# Single-residue changes in a minibinder against a bacterial FMN-binding protein

Target, a bacterial FMN-binding protein: MASARHLWVPIAAACAPAPAHATQYLTVEQASRLLFPDAETFVAAPIGAQRAWAAMRGGVALGHVLVDEVIGKHELITYAVGIRADGSIRGVEILDYRETRGGEVRDPRWRAQFVGKKNGDPLRLEDDIQNISGATLSCRHVTEGVKRLLALHASSTGKR

Starting minibinder, 63 residues: QQPPEFSDDEQMALMEEFERENAEEIQREARRNPSPEAFNRVFLRKFYPRFLEFLARKDRERQ

Computed backbone of the complex, before any changes:
Amino acid sequence: MASARHLWVPIAAACAPAPAHATQYLTVEQASRLLFPDAETFVAAPIGAQRAWAAMRGGVALGHVLVDEVIGKHELITYAVGIRADGSIRGVEILDYRETRGGEVRDPRWRAQFVGKKNGDPLRLEDDIQNISGATLSCRHVTEGVKRLLALHASSTGKR
Amino acid sequence: QQPPEFSDDEQMALMEEFERENAEEIQREARRNPSPEAFNRVFLRKFYPRFLEFLARKDRERQ
């Protein structure tokens, strides 16, 4: 059976002004492989309207990749969250960032703060997630988005 | 002319003001979209462009 992840090969057209495609850092496929490097395949597993994929190896789900958008300050940020089968965050990847400020949310050290978080954790700036001065809006909005996706994933798996 | 940019703290306070001025419509959409993810998409599509226009107006008023 062909991998369902090939359904996600968007052909980005080269666009002229500060183009989102020139600042697109990762495709969904690339982010998925970073989040679950041991996965053999990624199978579409949407949660209602939420785009999601199960990361599979040996017939077992290692976890799920959820992709969503939040606003930074003026433009959208596209990000992915890898959630392990046990409900903990495997990682967060920034796929597309279109602004000149706030890009510090791409810093691996900042994103590492989400690793191991679960539904029910605070997931709040100045609590369990450190802010980046000068990137407060982007940090806040990504953190809120991650919290929403954790809750959505937990509800879909019957966890509370 | 280069418009001044609001600080992140100022923009957060202005978002609160925008939300108060539009509370009825926002609450209606929240009731129609009880899933937090669905409401986030509606907010981004419907309200955030209007918030950016609101910011531009506030910037002109302080100039």

The site on the target comprises strand residues D68 to I71 and L76, a helical surface that includes T136, L137, R140, R148, L149 and L152, and loops around Q50, H74, R101 and G134. All structures and binding outcomes here are computed, and no affinity measurement supports them.

Each mutant carries one change to the parent sequence, meaning the best binder so far. The first parent sequence is the starting minibinder, which cannot be placed reliably on the target.

(1) N40E replaces an amide in binder helix 2 with an acid; the partners of N40 are undefined at this stage. Relative to the parent sequence, the change makes the design a poorer predicted binder. The mutant also lacks a reliable placement, so contacts cannot explain the result. N40 is kept.

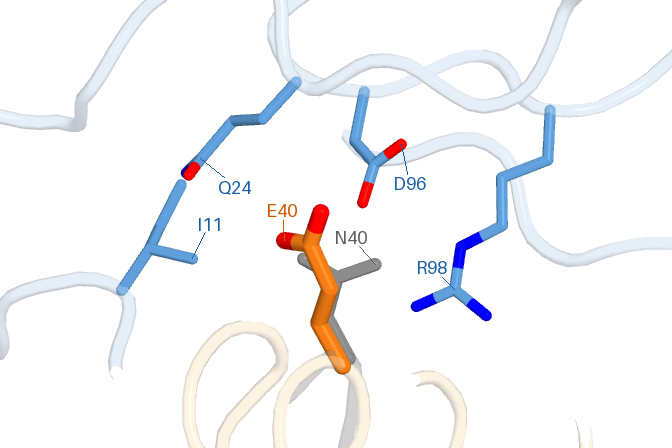
N40E with the old binder laid onto the new pose, showing the old side chain in gray, the new one in orange and target I11, Q24, D96 and R98 in blue. Here and below, any dashes link polar atoms that lie close in one sampled model; a bond that most other predictions lack is treated as absent in the text.

(2) S7Y puts a large aromatic ring in the loop before binder helix 1, where the serine has no assignable contacts. Predicted binding worsens. The position of the binder remains uncertain, leaving the cause open, and S7 stays.

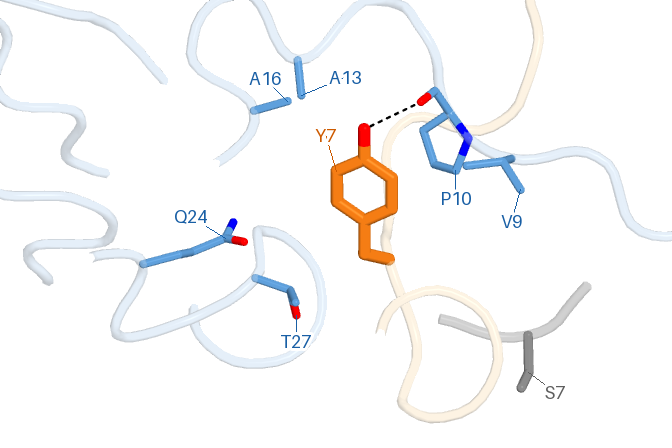
S7Y with target V9, P10, A13, A16, Q24 and T27, the old binder overlaid on the new pose.

(3) L44T exchanges a helix 2 leucine, its partners unresolved, for a smaller, polar residue. Introducing it gives looser predicted binding. No dependable complex emerges, although a loss of nonpolar surface is a plausible cause. The change is dropped.

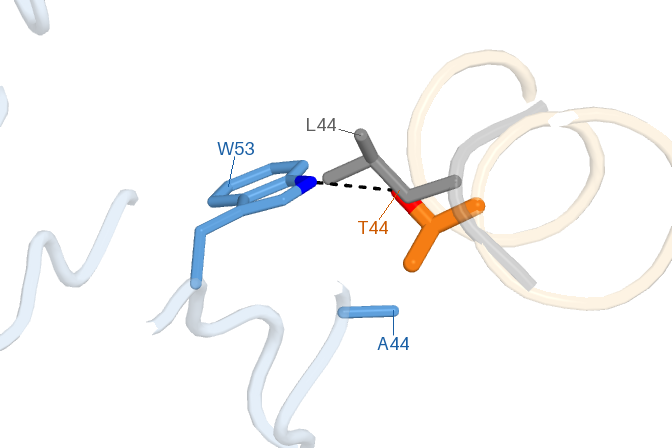
L44T with target A44 and W53, the old binder overlaid on the new pose.

(4) R41Q removes a positive charge from helix 2, again without known contacts for the old residue. With this change applied, binding is expected to be roughly maintained. The mutant is no easier to place, but the result suggests that the charge is dispensable in this background. The parent sequence keeps R41.

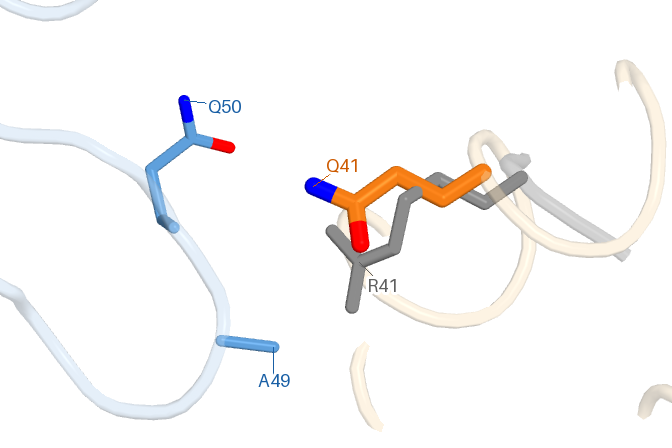
R41Q with target A49 and Q50.

(5) D8A trims an aspartate at the start of helix 1 to a methyl group; what D8 touches is undetermined in this parent sequence. The change is a predicted loss for binding. The carboxylate may be useful, but there is no trustworthy pose to show how. D8 is retained.

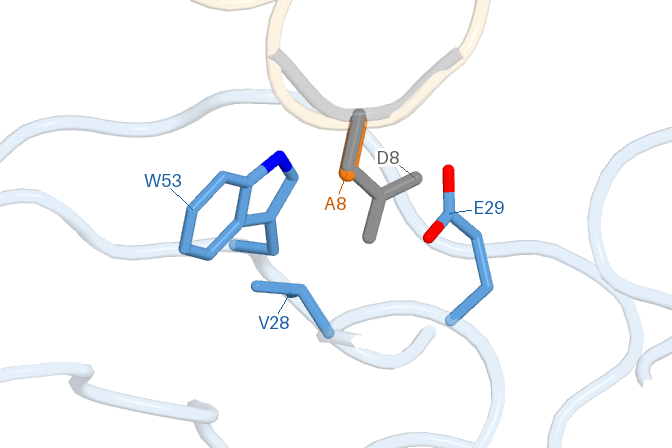
D8A with target V28, E29 and W53, the old binder overlaid on the new pose.

(6) L44A shortens the helix 2 leucine, still without defined partners, while keeping it nonpolar. The mutant is computed to be a poorer binder than the parent sequence. Its placement is uncertain too, but alanine and threonine together suggest that position 44 needs some hydrophobic bulk. L44 stays.

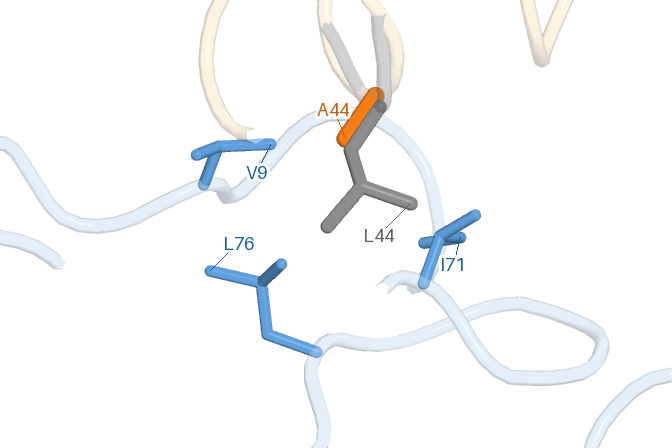
L44A with target V9, I71 and L76, the old binder overlaid on the new pose.

(7) E37L replaces a helix 2 glutamate of unknown contacts with a hydrophobic side chain. Relative to the parent sequence, it makes the design a better predicted binder. The complex now has a defined arrangement, with L37 resting against target R148, L149 and L152. The two target leucines and the aliphatic stem of the arginine form a largely nonpolar patch, which probably suits leucine better than a carboxylate. E37L is carried forward.

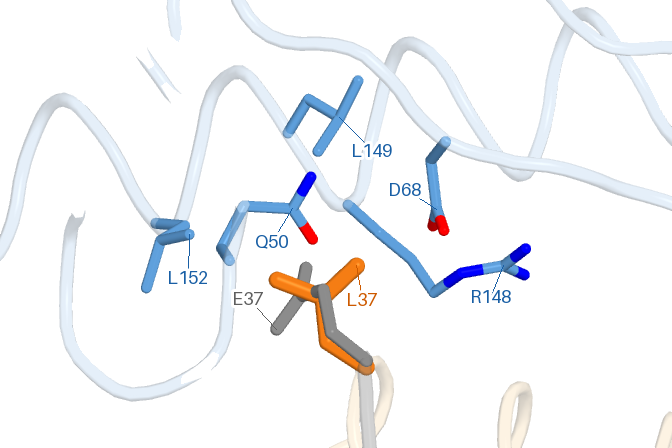
E37L with target Q50, D68, R148, L149 and L152.

(8) F51Y adds a hydroxyl to a helix 2 ring that only grazes target I71 and K73. Modelled binding improves. Y51 makes similarly faint contact with those residues and with target L137, while binder Q11 in helix 1 newly packs against L137. The benefit may therefore come indirectly, from a small adjustment in how the binder sits. F51Y joins E37L in the parent sequence.

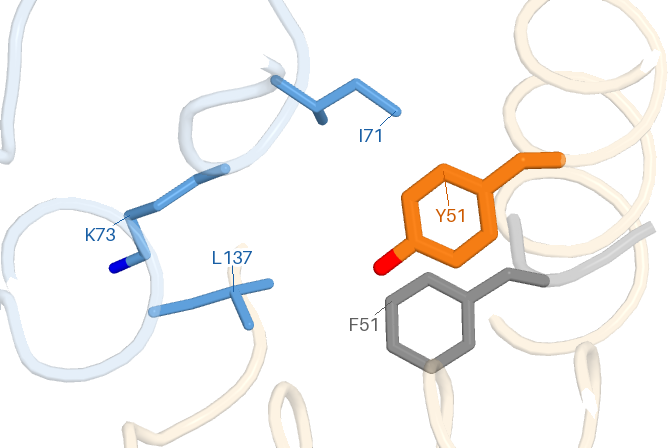
F51Y with target I71, K73 and L137.

(9) D8Q substitutes a longer, neutral amide for the helix 1 aspartate. In the current parent sequence, D8 lies against target G134 and T136 and hydrogen-bonds to the backbone of both and to the T136 side chain. Introducing the change gives far looser predicted binding, and the binder can no longer be placed with confidence. A short carboxylate is well suited to backbone NH groups and a hydroxyl where a target loop enters a helix. Glutamine probably lacks the charge and geometry for this role, as would alanine. D8 is kept.

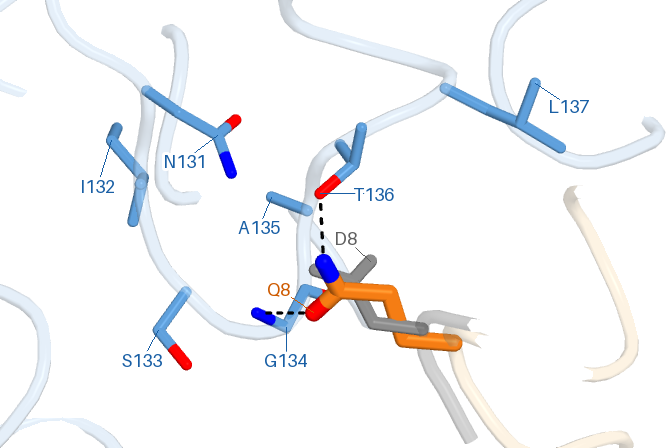
D8Q with the target segment from N131 to L137.

(10) E5Y alters the binder's N-terminal loop, where E5 lies along target R101 and forms a salt bridge with it. With this change applied, binding is expected to be reduced. Y5 finds no lasting contact with the target, so the likely cost is an ion pair lost without replacement. E5 stays.

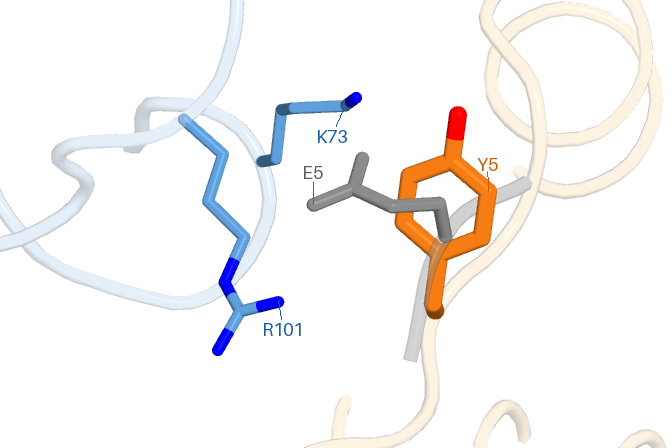
E5Y with target K73 and R101.

(11) P4E places an acid in the same loop, at a proline whose backbone hydrogen-bonds to target H74. The change is about neutral for predicted binding. E4 has no persistent target partner, which suggests that the hydrogen bond contributes little. The parent sequence is unchanged.

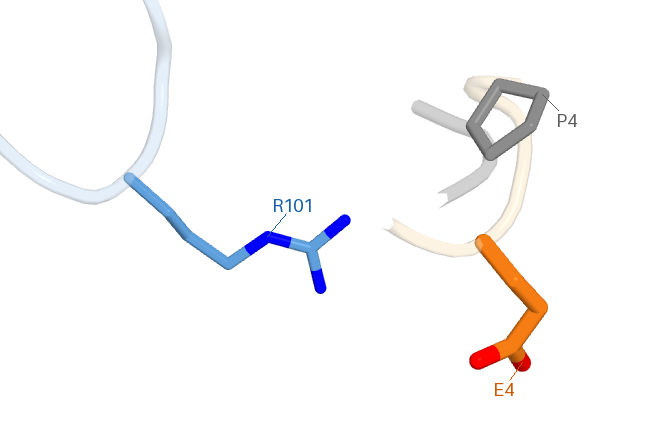
P4E with target R101.

(12) L37V shortens the helix 2 side chain that rests on target R148, L149 and L152. The mutant is computed to be a better binder than the parent sequence. V37 still meets R148 and L152 but no longer reaches L149. The contacts alone do not explain the gain, though a compact side chain may let the helix seat more comfortably. V37 is carried forward with Y51.

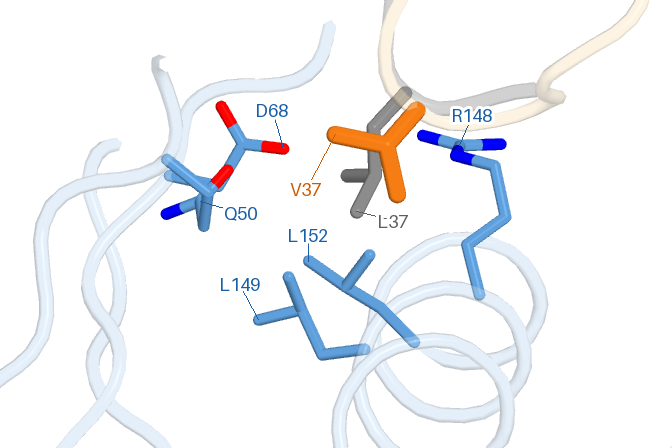
L37V with target Q50, D68, R148, L149 and L152.

(13) L44V reduces the size of a helix 2 leucine now seen against target strand residues E69 and I71. Relative to the parent sequence, it yields a roughly equivalent predicted binder. V44 contacts target L76 instead, and binder Y48 loses its packing against target H74. Valine may retain enough hydrophobic bulk where alanine and threonine do not, although those changes belong to an earlier background. L44 is retained.

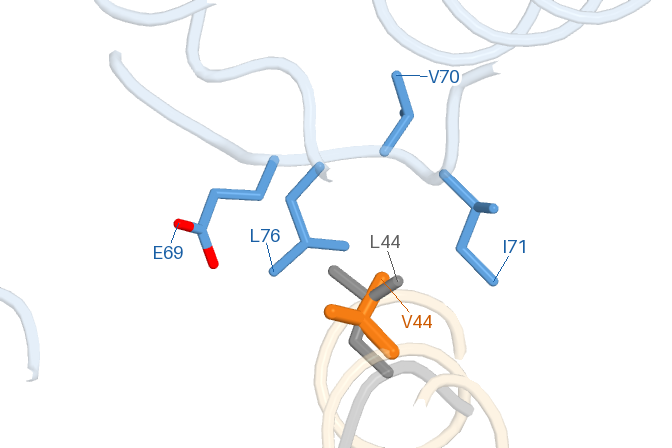
L44V with target E69, V70, I71 and L76.

(14) P4L puts a hydrophobic side chain in place of the loop proline, which has no stable target contact in the present parent sequence. Predicted binding holds at about the same level. L4 reaches target H74 without evident benefit, and together with P4E this points to a tolerant position. P4 stays.

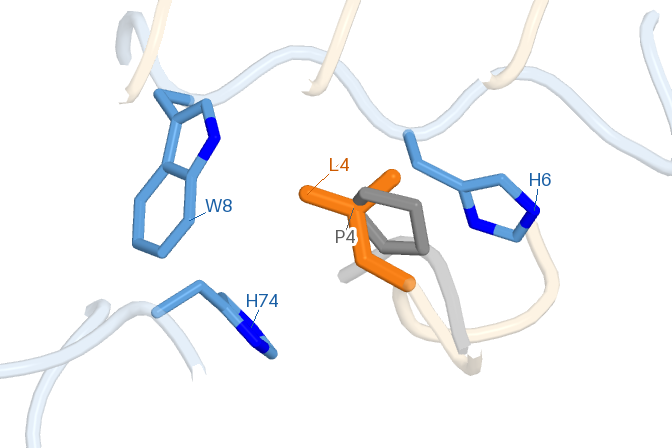
P4L with target H6, W8 and H74, the old binder overlaid on the new pose.

(15) R41E reverses the charge of a helix 2 residue that only brushes target A49 and Q50. Introducing it gives looser predicted binding. E41 makes no sustained target contact, but so marginal a loss explains little. Because neutral glutamine is tolerated in the starting background, the negative charge is the likelier cause, perhaps through repulsion from acidic target residues such as D68 and E69. R41 is kept.

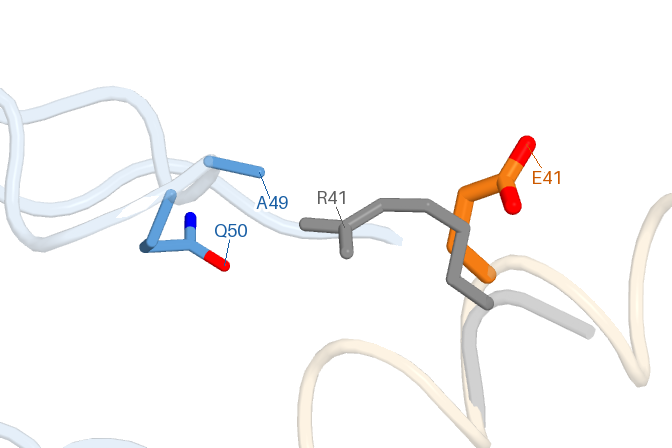
R41E with target A49 and Q50.

(16) V37M puts a long, flexible side chain where valine meets target R148 and L152. With this change applied, binding is expected to be reduced. M37 keeps both partners and adds target Q50 and L149, so wider contact does not ensure a better design. Methionine may crowd the patch or pay a price for being held still. V37 is retained.

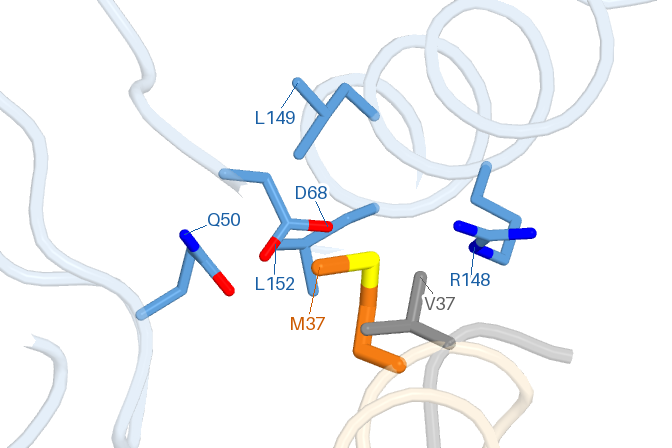
V37M with target Q50, D68, R148, L149 and L152.

The best design overall is mutant 12: QQPPEFSDDEQMALMEEFERENAEEIQREARRNPSPVAFNRVFLRKFYPRYLEFLARKDRERQ

It differs from the start by E37V and F51Y, is predicted to bind far better, and has a confidently modelled interface.

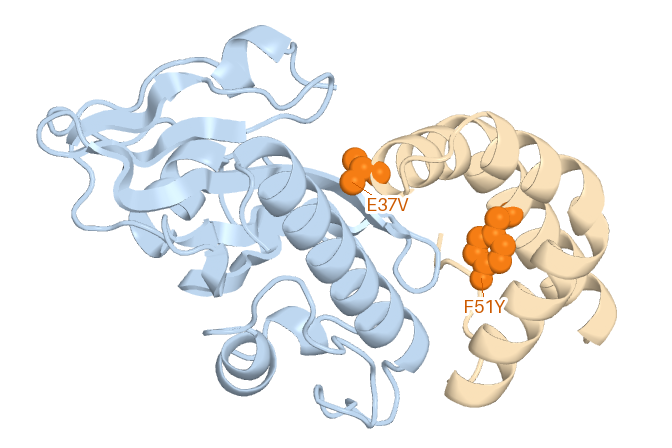
The final complex, with the target in pale blue, the binder in pale orange and the changed side chains V37 and Y51 as orange spheres.

The predictions favor a binder that combines precise polar anchors with compact hydrophobic packing. The clearest requirement is aspartate at binder position 8, hydrogen-bonded to target G134 and T136, supported by glutamate at position 5 paired with target R101. Position 37 prefers a small, branched hydrophobic residue against target R148 and L152. Position 44 accepts leucine or valine against the target strands, and tyrosine is preferred to phenylalanine at 51. Asparagine is favored over glutamate at 40, and in the final model it hydrogen-bonds to target R148 and the backbone of target E69.

Other binder residues complete the modelled interface but are untested by substitution. Q11, M12 and M15 cover target L137, P36 meets target R148, F43 and Y48 lie against target I71, and P3, Y48 and L52 surround target H74.

Binder position 4 tolerates both glutamate and leucine. The predictions disfavor alanine or glutamine at 8, tyrosine at 5, glutamate at 37 or 41, and methionine in place of valine at 37. They also disfavor tyrosine at 7, glutamate at 40, and alanine or threonine at 44, although these comparisons rest on designs whose placement is uncertain.